User: The target is a phage major capsid protein, or possibly one domain of it: MSFSFFSTGTTSEVNFIPEVFSKLLQAKFYSSSVLPAISNTDYEGEISGQGEKVVIRTVPTISINDYTGSITNQELTTAKVELLIDKAKYYSFKMDDVLEAQSDINMLDAATTDAAEQMRVAVETNVLASSITGATTVQGQTTITTSNVLTKILEAGKALDELNIPEEGRYMVLSPTFVSLLKQTELRQAYLTGDATSPLRNGQVGMVDRFTIYQSNMLFTAASGTDNGYTHILAGHPKALCFASQFTNTETVRLESTFGSAVRGLKVFGSKIVVPDAMVVGKWKV

The starting minibinder is: SKYQEKEVEELMEELEKMENDPNYNEKEVKLLEKVIEKMFDIYLENYDEEGIKKLRRRWRRRRQ

Here is the predicted structure of the unmutated complex.
């Protein structure tokens, strides 16, 4: 989508700062969130506003048939899945001198750092919580220990393998507690084998069974109901979950009762499981 | 990622339009130029993305 930030022939300082601020926020959001790594974001360029639908076409399976002297053409029916951009989070903060901010990238950088973190937490929390329904594979409630964490990861991989989900690019999102348990298991195995070059030596969250392991504090933990106390971890291939977001409605407004201005903006977003077979939800607790 | 590259390219194109506008605002042009540089820094801090690196090299050649 092509933006026109600025008036042709006339420049409005009120419009320029909100637009630049939103661009810095989007960049910081994307660089700090796990969402780009665990989802298909290919449709973000199609967002035109809140309430819009993005149509996602899935590729149907091609049948392979025995040749017995004649050929029958398969009709390909493309399935459509709609991604609704229906969620919004906003920011609004007072800025005493919008003109001064226009000339100082360091002021913009400082102002966007905190806003980006708060926006990341809000959006990531929402998407990780809303993405726990619809997956084909849901693991039963499990108390995770160092004795079984690897087994549960392997079970998730088996479920994806049985559904012929590509191994390349598989992810798993775990809370820090489960990552700690996993590292204890991997360190013990490396110690027992005498391998000084174990995957954990450089401090990275590593790979297990072709999953790239990501850590997030924003995973949903149920506070009531039958799943009370269970954290819902996600595993799968990024093609399973579609996520799209955009900052919009950026503006500077004059405050009614003071000589102040506020810089405001809206982040609109949506997420949807579009390939349920490519996603596993686990219900884990310690 | 392709989205990150597209977003930066769009800003580079917008800056070029602003510079060619007979009524351009020099302060806005300078700030957008700094913002583009900051976005390159942000994206490359967290990822070793070859596409973003190629785009940054192209950007720097054009600006010198």
């Amino acid at each position: 989508m092509s933006f026109s930030f600025f008036s042709t022939g006339t420049t409005s300082e009120v419009n320029f700062i909100p637009e630049v601020f939103s661009k810095l926020l989007q960049a910081k959001f994307y660089s700090s969130s796990v969402l780009p790594a665990i989802s298909n974001t290919d449709y973000e360029g199609e967002i035109s506003g809140q309430g819009e639908k993005v149509v996602i076409r899935t590729v149907p399976t091609i049948s392979i048939n025995d040749y017995t002297g004649s050929i029958t053409n398969q009709e390909l029916t493309t399935a459509k899945v709609e991604l609704l951009i229906d969620k919004a989070k906003y920011y609004s903060f007072k800025m005493d001198d919008v003109l001064e901010a226009q000339s100082d990238i360091n002021m913009l950088d400082a102002a966007t750092t905190d806003a980006a973190e708060q926006m990341r937490v809000a959006v990531e929390t929402n998407v990780l919580a809303s993405s726990i329904t619809g997956a084909t594979t849901v693991q039963g409630q499990t108390t995770i220990t160092t004795s079984n964490v690897l087994t549960k990861i392997l079970e998730a991989g088996k479920a994806l393998d049985e559904l012929n989900i590509p191994e390349e690019g598989r992810y798993m999102v775990l809370s820090p507690t489960f990552v700690s348990l996993l590292k204890q298991t991997e360190l013990r195995q490396a110690y027992l084998t005498g391998d000084a070059t174990s995957p954990l030596r450089n401090g990275q969250v590593g790979m297990v069974d072709r999953f790239t392991i990501y850590q997030s504090n924003m995973l949903f933990t149920a506070a009531s109901g039958t799943d009370n106390g269970y954290t819902h971890i996600l595993a799968g291939h990024p093609k399973a979950l579609c996520f799209a977001s955009q900052f919009t409605n950026t503006e500077t407004v004059r405050l009614e009762s003071t000589f102040g201005s506020a810089v405001r903006g809206l982040k609109v977003f949506g997420s949807k499981i579009v390939v349920p077979d490519a996603m596993v939800v686990g219900k884990w607790k310690v | 990622s392709k989205y990150q590259e597209k977003e930066v390219e769009e800003l580079m194109e917008e800056l070029e339009k602003m510079e060619n506008d007979p009524n351009y605002n020099e302060k806005e042009v300078k700030l957008l130029e700094k913002v583009i540089e900051k976005m390159f820094d942000i994206y490359l801090e967290n990822y070793d993305e070859e596409g973003i690196k190629k785009l940054r090299r192209r950007w720097r050649r054009r600006r010198q």

Where do they meet?

Model: Two binder helices lie against a largely helical site. On the target, F16, V20, I105, L108, A27 and Y30 offer nonpolar surface, with charged K23, E44 and D109 nearby. Every structure and effect on binding here is a prediction, at best a reasonable guess, and none is measured.

User: Binder E14 only grazes target F3, F5 and F6, and binder Y47 skims target Y30, S31 and S33. Verdict on E14M/Y47F?

Model: Predicted to be beneficial, so this becomes the working design. The binder repositions, with M14 against target F16 and E19, and F47 against target Y30. Less polar side chains probably suit these aromatic neighbours, though either edit could be responsible.

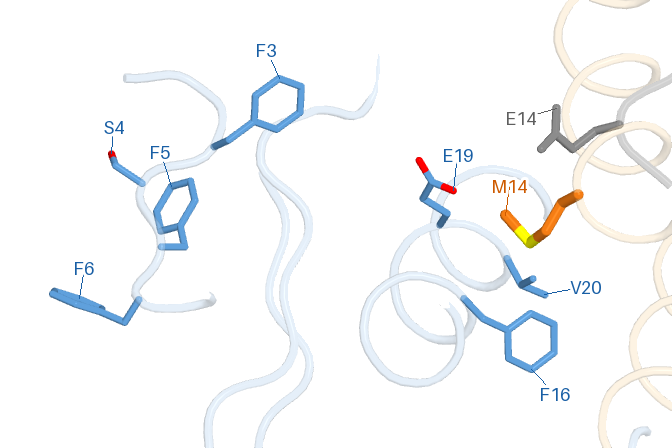
E14M near target F5, F16 and E19, with the old side chain gray, the new one orange and target residues blue. Here and below, any dashes link polar atoms that lie close in one sampled model; a bond that most other predictions lack is treated as absent in the text.

User: Binder L11 touches target V20 and K23, while binder E28 rests on target F16, near the like charge of target E13. How does L11A/E28D affect the favourability of binding?

Model: It is essentially unaffected in the prediction, so the working design stays. A11 hardly reaches target K23, while D28 keeps target F16 and sheds the close approach to E13. A lost contact and eased repulsion may cancel.

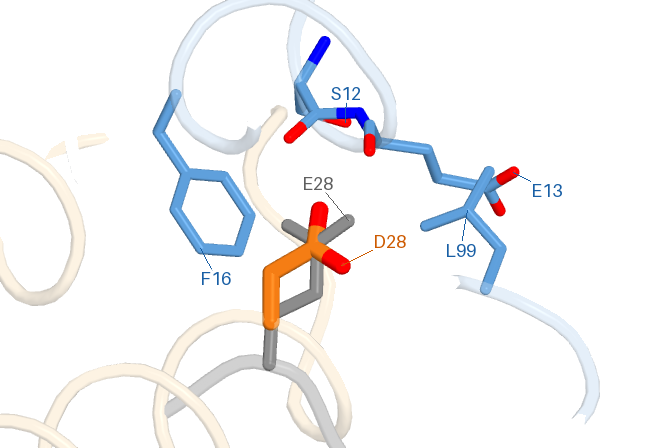
E28D near target E13 and F16.

User: I'm worried E10F/M14Q/E28V/N46D might wreck binding. Binder E10 forms a salt bridge with target K23, M14 and E28 share target F16, and N46 touches target S31 and R201. Should I be?

Model: Yes, binding is predicted to worsen. In a shifted pose, D46 hydrogen-bonds to target S31 and pairs with R201, and V28 meets target E13. But F10 touches target K23 without a salt bridge, and Q14 and binder L31 slip off target F16. Those losses plausibly outweigh the gains.

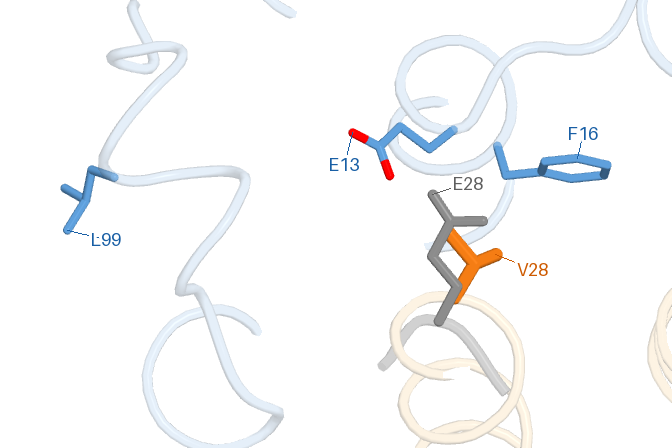
E28V near target E13 and F16.

User: Binder M14 lies against target F16 and E19, and binder L31 against target F16 and I105. What is the expected affinity change for M14Y/L31H?

Model: A decrease. The binder moves, Y14 finds no lasting partner, and H31 turns to target S103, hydrogen-bonding to its backbone. That bond probably cannot replace the nonpolar cover over target F16.

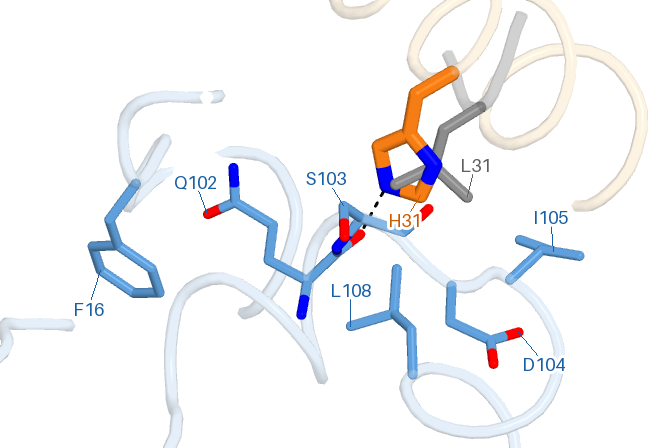
L31H near target F16, S103 and I105.

User: Binder E28 and L32 both touch target F16, with E28 also close to target E13. Verdict on E28R/L32F?

Model: Detrimental, as modelled. R28 gains a salt bridge with target E13 and F32 reaches target V20, but both leave target F16, as do binder M14 and L31. Enclosing that ring seems to matter more than matching the neighbouring charge.

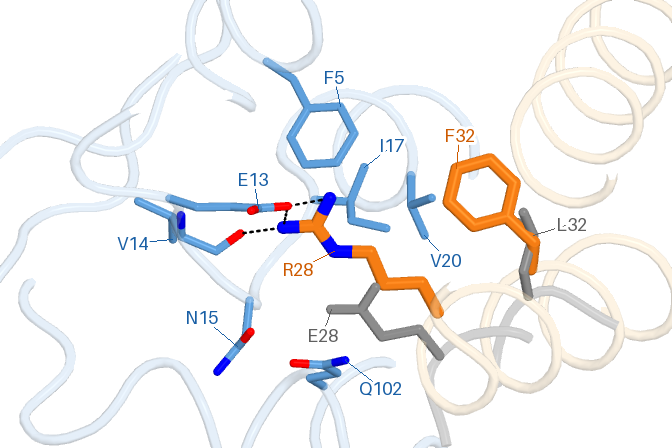
E28R/L32F near target E13 and V20.

User: Binder E7 makes a salt bridge with target K23, and binder V35 touches target V20. What does E7D/V35Y do to the favourability of binding?

Model: It is predicted to go down. D7 keeps the bridge, and Y35 spreads across target F16, V20, I105 and L108. However, the binder shifts and its L31 loses target I105, so the tyrosine may be crowding a useful neighbour.

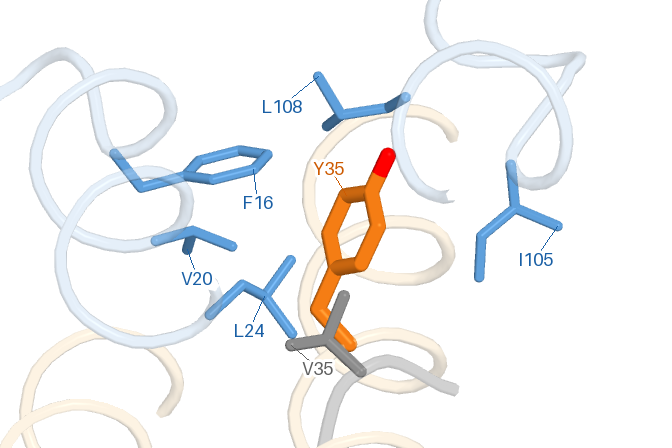
V35Y among target F16, V20, I105 and L108.

User: Binder L11 contacts target V20 and K23, and binder K34 leans on target I105. Should I worry about L11I/K34E?

Model: No, the prediction leaves binding about the same, and the working design stands. I11 retains target K23, and E34 still meets target I105. Position 34 probably makes that contact through its carbon chain, which survives the charge reversal.

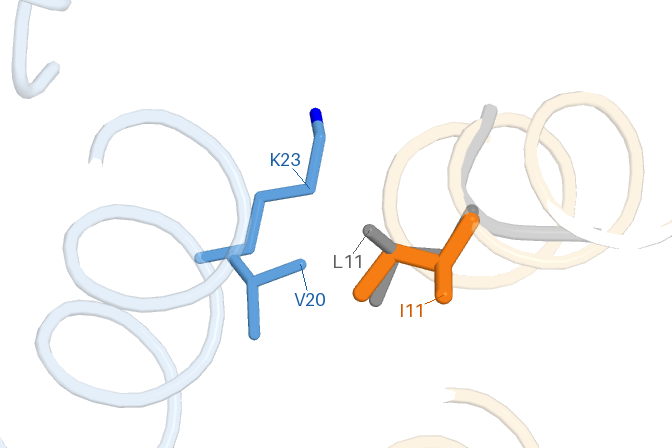
L11I beside target V20 and K23.

User: What affinity change is expected for L11V/E28F/L31I/M39W? Binder L11 touches target V20 and K23, E28 and L31 meet target F16, L31 also reaches target I105, and M39 lies on target K23 and L24.

Model: A large predicted decrease. No dependable bound arrangement emerges, so contacts cannot explain it. The new side chains are all hydrophobic, which suggests that shape matters too, but no single edit can be blamed.

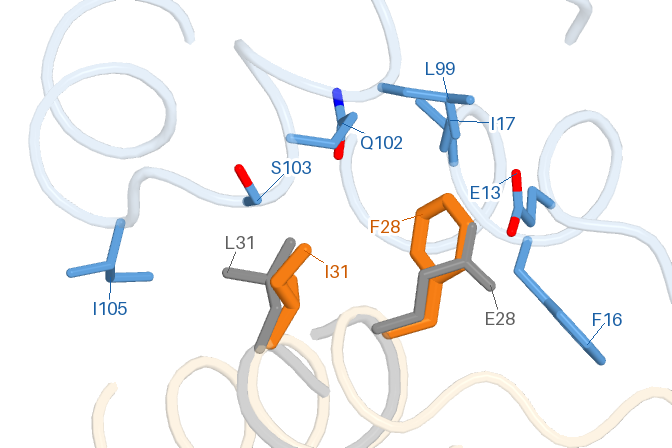
E28F/L31I near target E13, F16 and I105.

User: Binder L31 and L32 flank target F16, Y43 rests on target A27, and E45 brushes target R201. Verdict on L31A/L32N/Y43V/E45Q?

Model: Strongly detrimental in the prediction. The binder's placement is too uncertain to read contacts from. Shrinking L31 and Y43 while making position 32 polar plausibly removes too much hydrophobic surface.

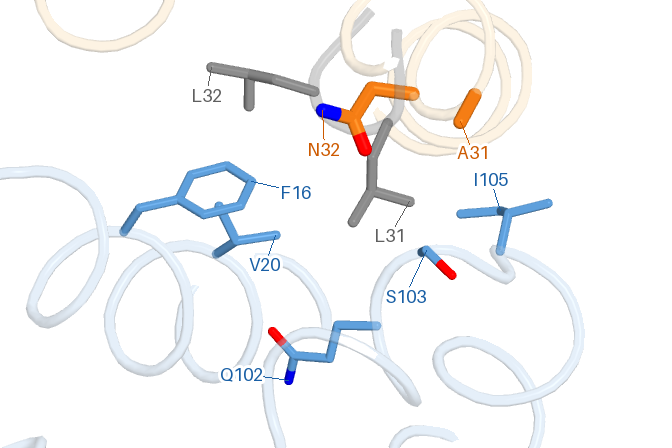
L31A/L32N laid onto the earlier design's pose, near target F16, V20 and I105.

User: Binder E7 pairs with target K23, and binder M18 touches target F16. How does the favourability of binding respond to E7D/M18W?

Model: It is predicted to stay about level, so the edits are not kept. D7 preserves the bridge, making V35Y the likelier culprit earlier. The binder shifts, and W18 meets target I17. Binder M14 and L31 lose target F16, perhaps offset by binder N25 hydrogen-bonding to the backbone of target E13.

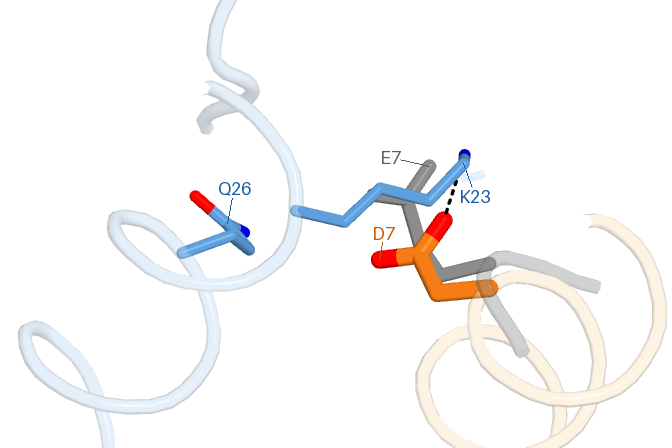
E7D near target K23 and Q26.

User: Binder Y3 touches target E44 and G45 and hydrogen-bonds to Q246. Binder K6 grazes target G45, K17 has no regular partner, and I42 sits on target A27 and K28. Should I worry about Y3H/K6R/K17R/I42L?

Model: No, it is predicted to enhance binding and becomes the working design. H3 keeps target E44, the arginines make little or no contact, and L42 adds target S31. As the binder resettles, its N46 hydrogen-bonds to the backbone of target S31 and its F47 reaches target A37. Better seating at this end of the second helix may explain the gain.

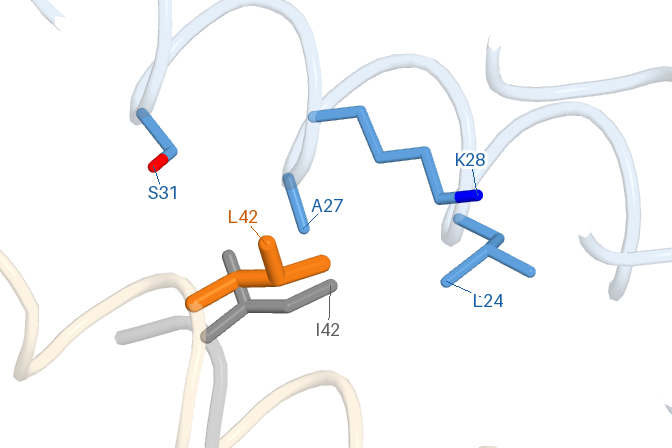
I42L near target A27, K28 and S31.

User: Binder R17 just reaches target S12 and E13, and binder L32 lies against target F16. What affinity change is expected for R17I/L32F?

Model: A steep predicted decrease, with no trustworthy complex to inspect. L32F also featured in an earlier setback, so the ring may fit poorly beside target F16, although R17I could contribute.

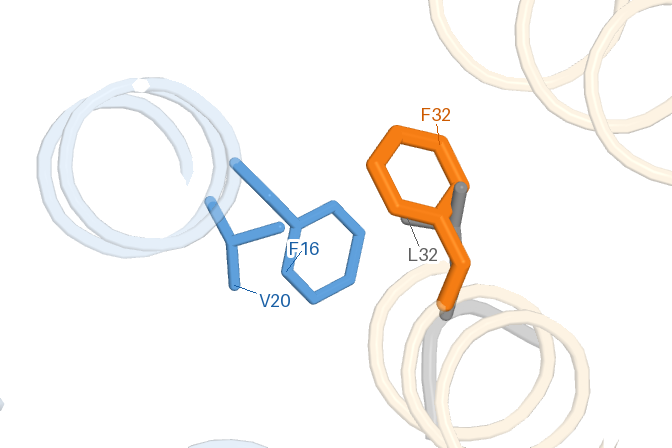
L32F near target F16 and V20.

User: Binder Q4 touches target Y30. Binder N46 hydrogen-bonds to the backbone of target S31 and contacts N202. Verdict on Q4R/N46S?

Model: Predicted to be beneficial, and carried into the working design. R4 hydrogen-bonds to target T41 and forms a salt bridge with E44. S46 keeps the backbone bond while nestling against target Y30 and P36. Complementary charge and a compact fit could both help.

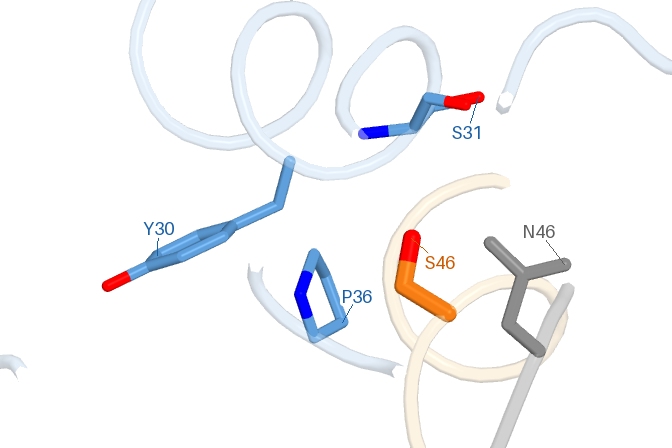
N46S near target Y30, S31 and P36, with the old binder laid onto the new pose.

User: Binder E7 touches target K23, and binder L31 sits among target F16, Q102, I105 and L108. How is the favourability of binding affected by E7A/L31R?

Model: It goes down sharply in the prediction. A7 still touches target K23. In an altered pose, R31 meets target F5 and I105 but loses F16, Q102 and L108. Putting a charge into this mostly nonpolar patch is the likelier problem.

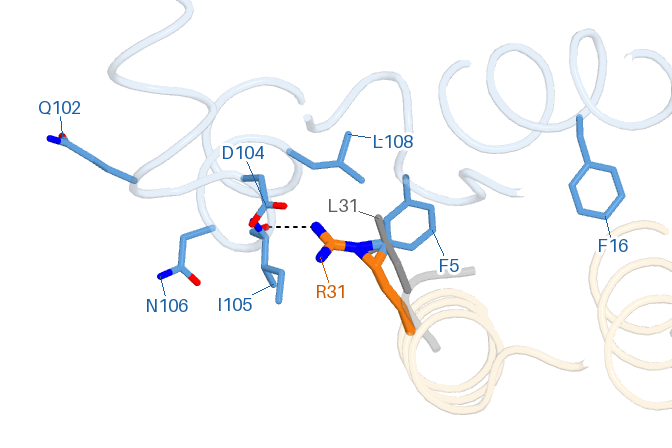
L31R near target F5, F16, I105 and L108.

User: Which design comes out best, and what does this target want?

Model: The best combines E14M/Y47F, Y3H/K6R/K17R/I42L and Q4R/N46S. It is predicted to bind far better than the start, with a confidently modelled interface: SKHREREVEELMEMLERMENDPNYNEKEVKLLEKVIEKMFDLYLESFDEEGIKKLRRRWRRRRQ

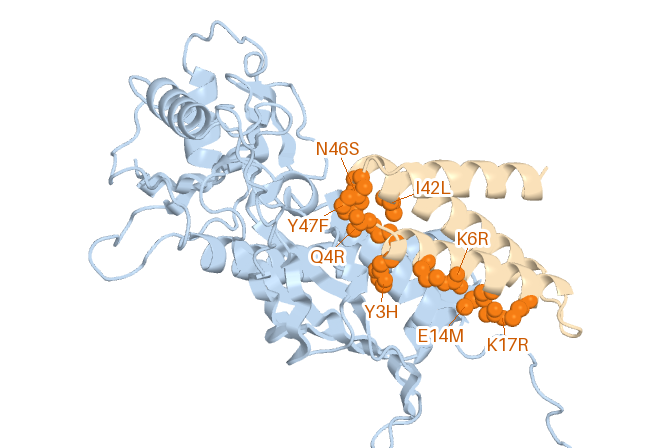
The whole final complex, with the target pale blue, the binder pale orange and side chains that differ from the start as orange spheres.

The predictions favor flexible, nonpolar side chains around target F16: binder M14, L31 and L32, with L31 also reaching target I105 and L108. Beside them, compact binder V35 suits target V20. Farther along, they favor binder L42 against target A27 and K28, and small S46 with aromatic F47 against target Y30 and P36. Salt bridges join binder R4, E10, R17 and K38 to target E44, K23, E13 and D109, respectively. Binder positions 11 and 34 appear more forgiving.

Because edits always come in groups, individual roles remain inferences. Still, the predictions favor avoiding polar or charged replacements for binder L31, aromatic rings at binder positions 32 and 35, and new salt bridges that come at the cost of enclosing target F16.